Mutating a minibinder against a MobA/MobL family protein

The target is a MobA/MobL family protein from Pseudomonadota, possibly a single domain of it. The site combines exposed beta strands with neighbouring helices and loops.

The target sequence is: MAIYHLSMKIISRKNGYSAVASAAYRSGSVIPDDRTGLTHDYTRKRGVDDAVILTPANAPSWCGDRSVLWNAVEKAEQRRNSQLAREIELAIPREISREAAREAVLAFVRENFVSRGMIADVAFH

The starting binder, 76 residues long, is: GKAMMIPPLKDYDPNATDDEILAELARDSVEIKEGFRRALGPEWRLTIVEIIPSKIGGVLRVDLYWRAKRLTPEDQ

Here is the predicted structure of the unmutated complex.
Amino acid sequence: MAIYHLSMKIISRKNGYSAVASAAYRSGSVIPDDRTGLTHDYTRKRGVDDAVILTPANAPSWCGDRSVLWNAVEKAEQRRNSQLAREIELAIPREISREAAREAVLAFVRENFVSRGMIADVAFH
Amino acid sequence: GKAMMIPPLKDYDPNATDDEILAELARDSVEIKEGFRRALGPEWRLTIVEIIPSKIGGVLRVDLYWRAKRLTPEDQ
Repeated sequence: MAIYHLSMKIISRKNGYSAVASAAYRSGSVIPDDRTGLTHDYTRKRGVDDAVILTPANAPSWCGDRSVLWNAVEKAEQRRNSQLAREIELAIPREISREAAREAVLAFVRENFVSRGMIADVAFH
Repeated sequence: GKAMMIPPLKDYDPNATDDEILAELARDSVEIKEGFRRALGPEWRLTIVEIIPSKIGGVLRVDLYWRAKRLTPEDQ
């Protein structure tokens, strides 16, 4: 019987981490980082099948643009703890097809996080 | 899969301590596992093996280890 792993961690500016860089890496995309002037280019990354942003129904349309969204997150955070995002990694049991797993994860994210007003940038590998 | 989530601004507590944040992450990790069990359906049992909170290197994280079993008619 297999053991599966779920991790949840805070993305912060401590130790040089960037929410923009993390988002680019997870989605396999290229995002210019407005704060640092650097461009994070992970378009050559393999293994990213799909990436989708889920937003609450009342969210502005720009929330669906990954570059605009994560640069806005970096700019808006002014609190002492510098918590920019939460990263969740969840292993999928091997008994479940990739398509079924994708639909289950999206339904779960909508029901439990987006319904509470969170925006989620979900990548499937 | 992996997800990065932005908490609702009104729910963020700027005065929360590291230990309070870790406790919240631990509760959330259990809720995520339960949500995934519901999405899989009633023929699945998910059991928590261990929950490990840490702040190594200043990174607040929780690691939850769990086991999945598909129930058979004999398990019922």

The binder pairs its first and third strands with target strands and rests its first helix against the site. All structures and outcomes here are computed rather than measured, so real binding may differ. Each step mutates the running best, initially the starting binder.

How well does the binder bind after Val49Tyr and Val62His? Val49, in its second strand, has no steady target contact, while Val62, in its third, shares a backbone hydrogen bond with target Met8. Predicted binding is far worse, and both mutations are dropped. His62 keeps the bond and Tyr49 reaches target Ile3. A bulky, polar histidine may suit the paired strand poorly, but either mutation could be responsible.

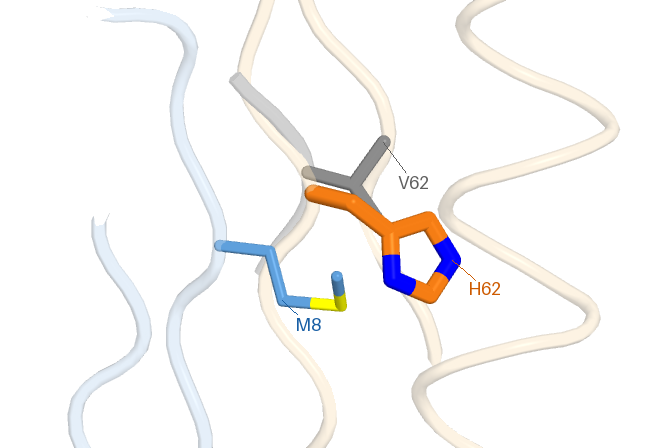
Val62His beside target Met8, with the old side chain gray, the new one orange and target residues blue. Only one of the repeated predictions is pictured each time, with dashes for its possible hydrogen bonds; the text follows the consensus of the predictions, so the two can differ.

Do Tyr12Ser and Lys33Leu make a poorer binder? Its loop residue Tyr12 lies against target Arg79 and Gln83, and its helix residue Lys33 grazes target Leu6. No, predicted binding improves, and this becomes the running best. Ser12 has no steady contact here, while Leu33 settles against target Leu6, plausibly a better hydrophobic match. The first strand also appears to slide, with binder Lys2 replacing Gly1 as backbone partner of target Leu90. Neither mutation can take sole credit.

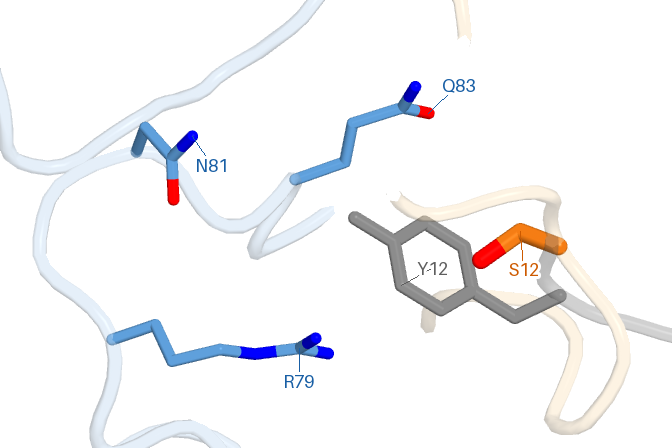
Tyr12Ser with target Arg79, Asn81 and Gln83.

Is the version with Pro7Leu and Arg67Tyr a better binder? Its loop residue Pro7 touches target Trp70, Val73 and Ile119, and its third-strand Arg67 touches target Met1 and Ile3. No, it is predicted to be on par, so the running best stands. Tyr67 keeps the same partners, while Leu7 moves to target Phe113, Met118 and Ala120 and bonds to the Arg86 backbone, perhaps an even trade.

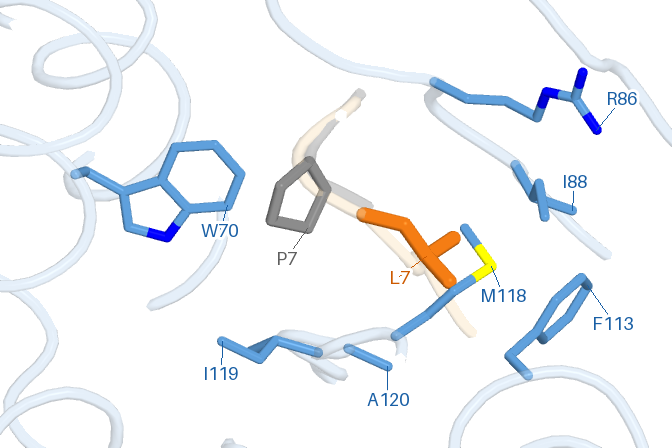
Pro7Leu with target Trp70, Arg86, Phe113, Met118, Ile119 and Ala120.

Following Asp28Ala and Phe36Tyr in the helix, how does the binder compare with the running best? Asp28 touches target Met8 and forms a salt bridge with target Arg86; Phe36 sits among target Leu90, Ile92, Ala104 and Val105. It is expected to bind worse and is set aside. Ala28 still touches target Met8, but its bridge disappears, as does the one from binder Glu24. Tyr36 lies against target Leu90 and Pro93. Lost charge pairing and altered packing may both contribute.

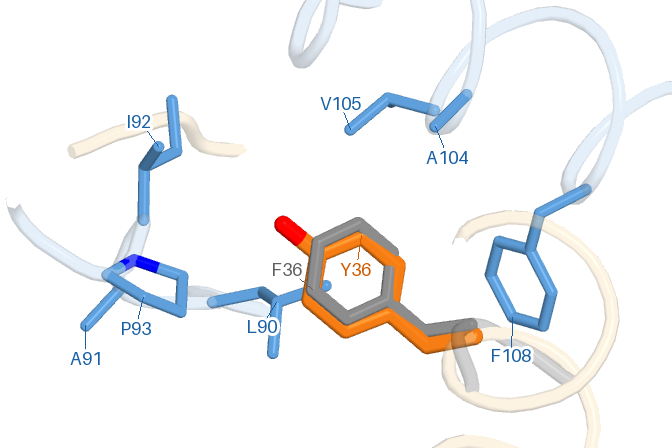
Phe36Tyr with target Leu90, Ile92, Pro93, Ala104 and Val105.

How well does the binder fare with Arg61Leu and Asp63Pro in its third strand? Arg61 rests against the like-charged target Lys9, and Asp63 hydrogen bonds to target His5. Modelled binding is far weaker, so neither is kept. Leu61 still meets target Lys9, but Pro63 loses the bond and only brushes target Leu6 and Ser7. Proline lacks a backbone amide hydrogen and tends to distort strands, making it the likelier cause.

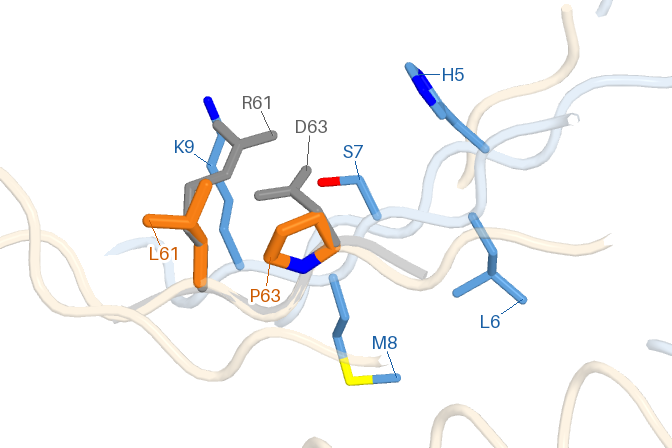
Arg61Leu and Asp63Pro along target His5 to Lys9.

Would a colleague be justified in expecting weaker binding from Leu60Tyr and Leu64Arg? The binder's loop residue Leu60 and third-strand Leu64 form backbone hydrogen bonds with target Ile10 and Leu6, respectively. Yes, the prediction is far worse, and the pair is discarded. Those bonds survive, but Arg64 now presses against target Leu6, and binder Ile21 loses target Ile10. A charge in hydrophobic surroundings may be costly, as may crowding by tyrosine.

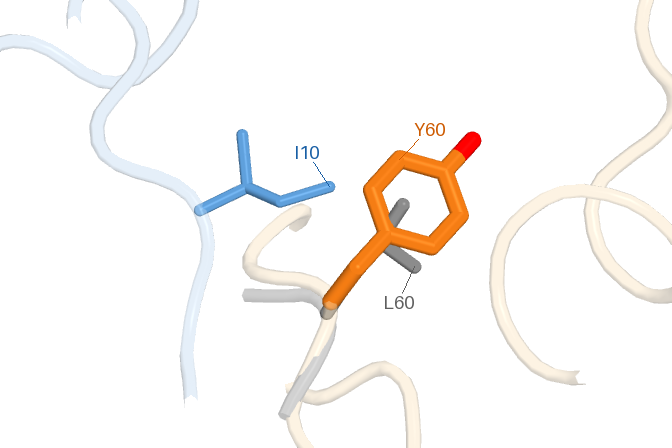
Leu60Tyr beside target Ile10.

Do Leu40Met and Val59Arg improve on the running best? The binder's helix residue Leu40 touches target Ile96, and its loop residue Val59 touches target Lys9 and Tyr17. No, the variant is predicted to be poorer and is not kept. Both new side chains retain those partners, but Arg59 brings a positive charge close to target Lys9. Repulsion is a reasonable explanation, although methionine may contribute.

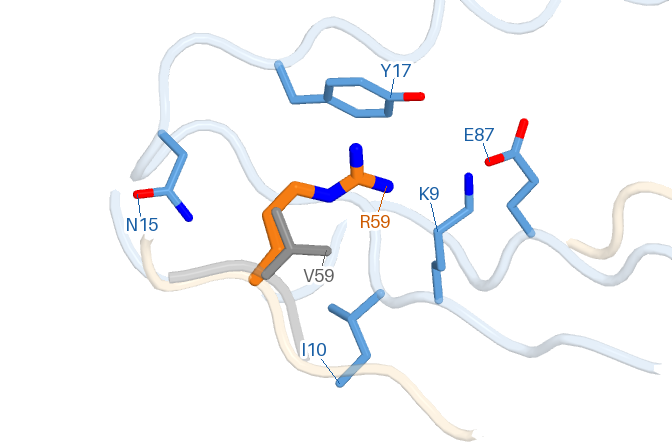
Val59Arg with target Lys9, Asn15, Tyr17 and Glu87.

How does a binder with Leu33Met and Phe36Tyr compare? In its helix, Leu33 meets target Leu6, and Phe36 occupies the hydrophobic patch around target Leu90. Computed binding is comparable, leaving the running best unchanged. Met33 keeps its contact, while Tyr36 touches target Leu90 and hydrogen bonds to the backbone of target Ala91. The patch apparently can accommodate tyrosine, perhaps when its hydroxyl finds a partner.

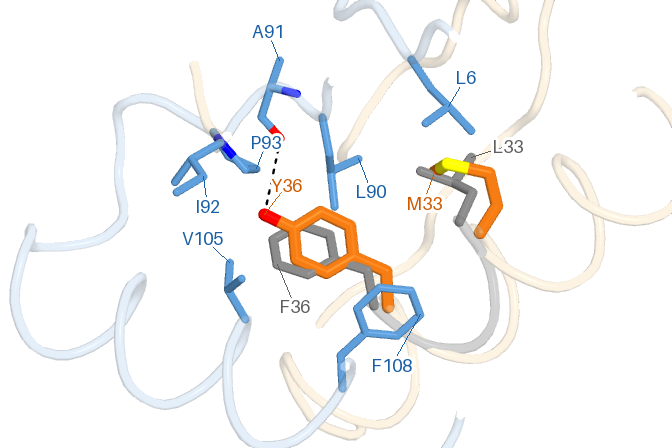
Phe36Tyr and Leu33Met with target Leu6, Leu90 and Ala91.

After Lys2Val alone, how well does the binder bind? Lys2, in its first strand, pairs with the backbone of target Leu90 and touches target Ile92 and Phe124. It is predicted to bind better and becomes the running best. Val2 preserves these contacts and adds target Val105. Valine favors strand geometry and probably suits this nonpolar pocket better than a charged lysine does.

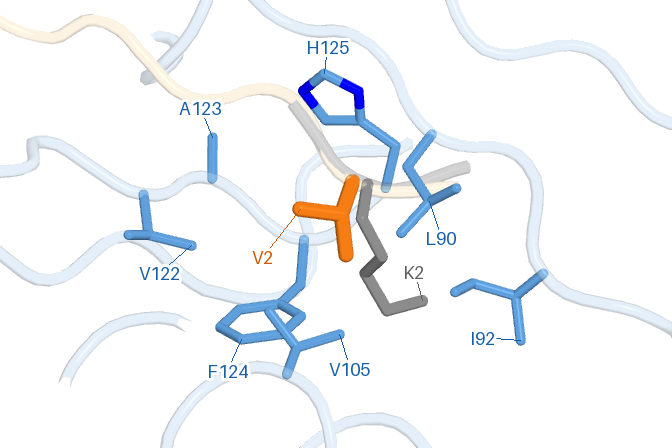
Lys2Val with target Leu90, Ile92, Val105 and Phe124.

Does Leu60Val weaken binding? The binder's loop residue Leu60 lies against target Ile10 and bonds to its backbone. No, predicted binding is similar, and the running best stays. Val60 maintains both interactions, suggesting that a smaller hydrophobic side chain suffices. A new salt bridge between binder Asp18 and target Lys14 brings no evident gain.

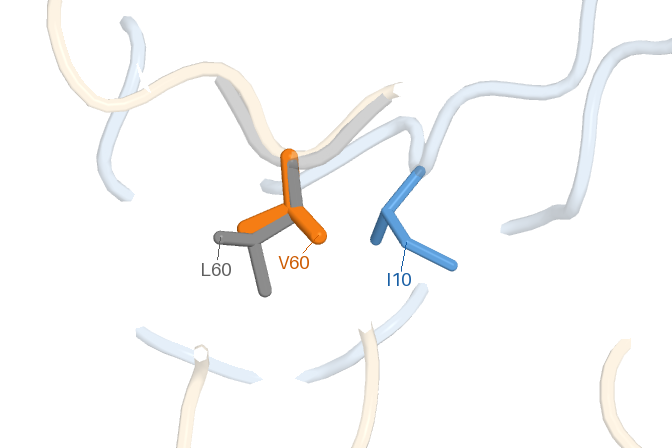
Leu60Val beside target Ile10.

Is a binder carrying Val59Ser and Asp63Glu the better one? Its loop residue Val59 contacts target Lys9 and Tyr17, and its third-strand Asp63 bonds to target His5. No, the predictions are level, so neither mutation carries forward. Ser59 makes only glancing contacts, while Glu63 hydrogen bonds to target His5 and Ser7. Both mutations may be harmless, or the added bond may offset lost packing.

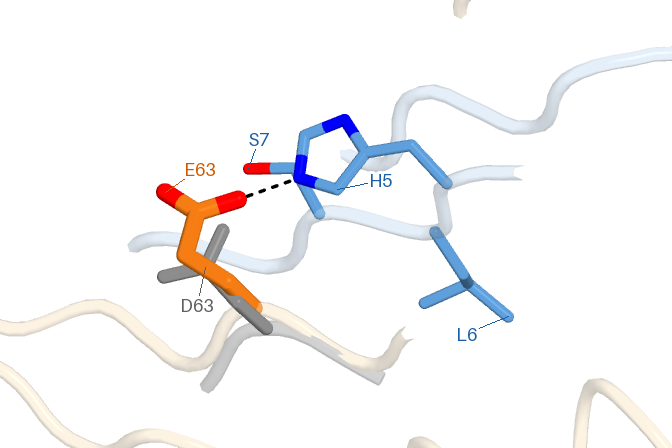
Asp63Glu with target His5, Leu6 and Ser7.

Where does Met4Phe leave the binder relative to the running best? Met4, in its first strand, touches target Ile88, Phe108 and Val122. Expected binding is about the same, and methionine stays. Phe4 keeps these partners and also reaches target Val109 and Phe113, while binder Val2 loses target Ile92. The pocket seems to have room for a ring without rewarding it.

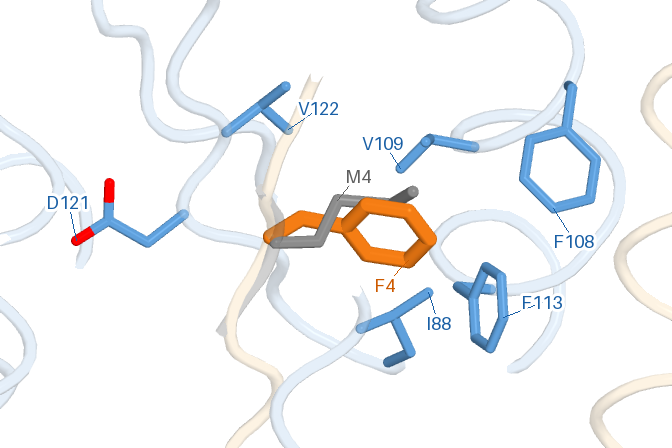
Met4Phe with target Ile88, Phe108, Val109, Phe113 and Val122.

How well does the binder bind after Leu25Tyr? Its helix residue Leu25 rests on target Met8, Ile10 and Arg86. It is predicted to bind about as well as before, so leucine is retained. Tyr25 adds contact with target Lys9 and a hydrogen bond to target Gln83. However, binder Ile21 and Ile32 lose target Ile10 and Met8, respectively, which may cancel the benefit.

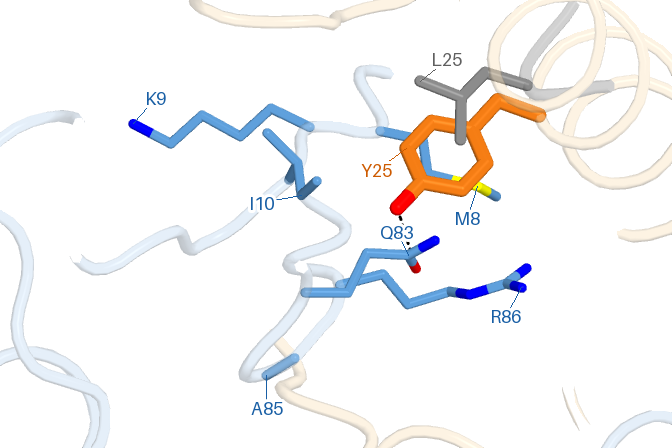
Leu25Tyr with target Met8, Lys9, Ile10, Gln83 and Arg86.

Is it true that Ile6Gln and Phe36Lys give a poorer binder? Its first-strand Ile6 touches target Phe113, Met118 and Ala120, and its helix residue Phe36 touches target Leu90, Ile92 and Val105. Yes, modelled binding is far poorer, and both are rejected. Gln6 gains a hydrogen bond to target Arg86 but loses target Ala120. Lys36 bonds to the backbone of target Ala91 but gives up target Ile92 and Val105. The new bonds probably cannot repay the cost of placing polar groups in hydrophobic patches.

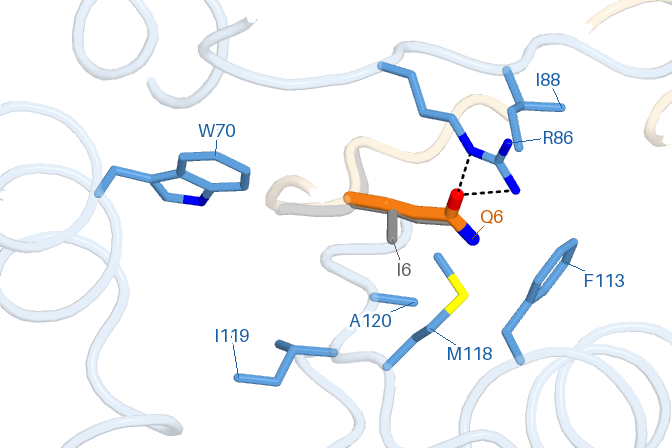
Ile6Gln with target Arg86, Phe113, Met118 and Ala120.

Do Phe36Tyr and Ala39Trp make a stronger binder? In its helix, Phe36 meets the patch around target Leu90, and Ala39 touches target Ala104. No, predicted binding is weaker, and the running best holds. Tyr36 contacts target Leu90 and Pro93, Trp39 lies on target Phe108, and binder Leu33 loses target Leu6. Since tyrosine is tolerated alongside Leu33Met, the bulky tryptophan is the likelier problem, perhaps displacing the helix.

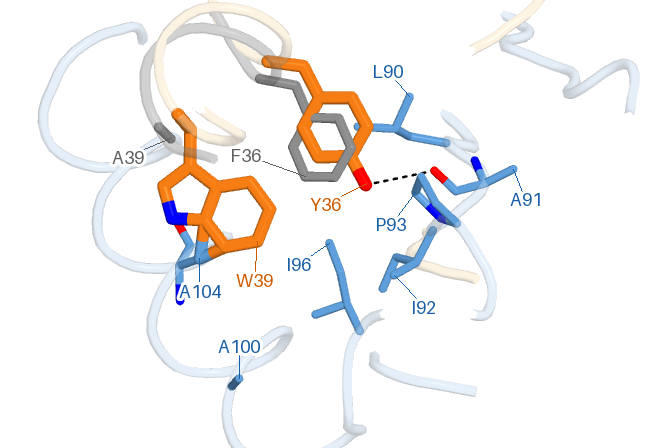
Phe36Tyr and Ala39Trp with target Leu90, Pro93, Ile96 and Ala104.

Following Ala3Gly and Asp28Leu, how does the binder compare? Its first-strand Ala3 touches target Arg26 and pairs with target Ala123; its helix residue Asp28 meets target Met8 and Arg86. Computed binding is comparable, and neither is adopted. Gly3 keeps only the backbone pairing, and Leu28 touches target Met8 without the salt bridge. That bridge thus seems dispensable, at least with leucine here and binder Glu24 still paired with target Arg86.

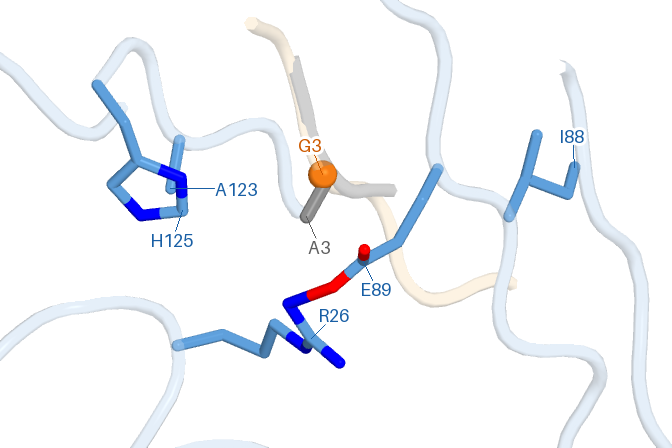
Ala3Gly with target Arg26, Glu89 and Ala123.

How well does the binder bind with Asp11Pro and Ile32Ala? Its loop residue Asp11 has no steady target contact, while its helix residue Ile32 touches target Leu6, Met8, Ile88, Phe108 and Phe113. Predicted binding is better, making this the running best. Pro11 only skims target Glu77, and Ala32 retains just target Phe108, so their contacts do not explain the gain. Proline may stiffen the loop, or alanine may let the helix settle, but neither is tested alone.

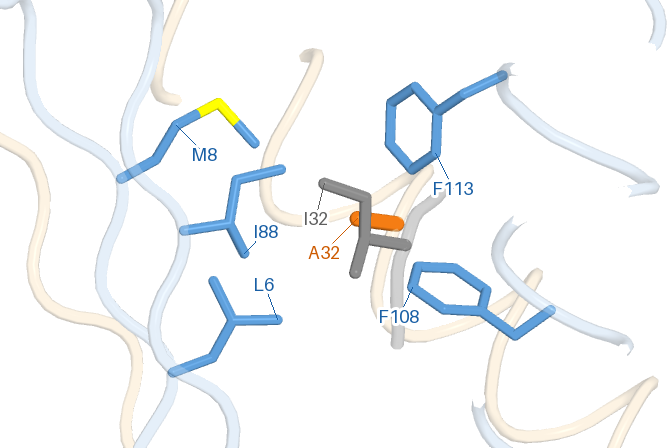
Ile32Ala with target Leu6, Met8, Ile88, Phe108 and Phe113.

The overall best design carries Lys2Val, Asp11Pro, Tyr12Ser, Ile32Ala and Lys33Leu. Its interface is modelled with confidence, and it is predicted to bind far better than the start.

Its sequence is: GVAMMIPPLKPSDPNATDDEILAELARDSVEALEGFRRALGPEWRLTIVEIIPSKIGGVLRVDLYWRAKRLTPEDQ

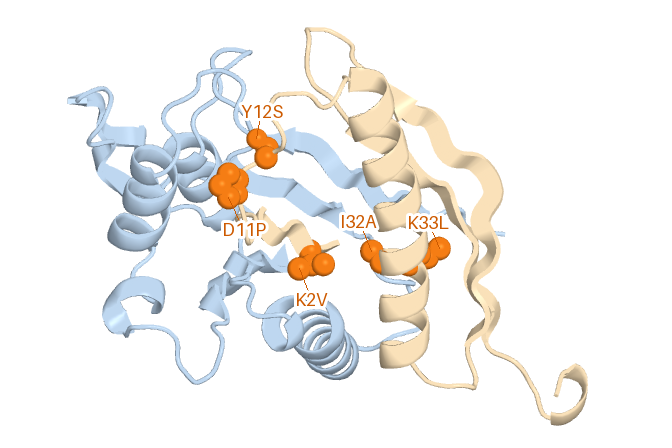
The whole final complex, with the target pale blue, the binder pale orange and side chains that differ from the start as orange spheres.

For this target, the predictions favor backbone pairing along binder positions 1 to 6 and 60 to 66, supported by hydrophobic side chains. In the binder's first strand, that means valine at 2, methionine or phenylalanine at 4, and probably a nonpolar residue at 6. Its helix does well with leucine or methionine at 33, an aromatic ring at 36, small residues at 32 and 39, and an acidic partner for target Arg86, such as binder Glu24. Proline at 11 and serine at 12 are favored within their respective pairs, and in the final model binder Ser12 hydrogen bonds to target Arg79 and Gln83.

With the caution that paired mutations share the blame, the predictions disfavor polar or charged residues at binder positions 6, 36, 62 and 64, proline within the third strand, tryptophan at 39, and added positive charge beside target Lys9. Larger side chains that merely touch more of the target bring no predicted advantage.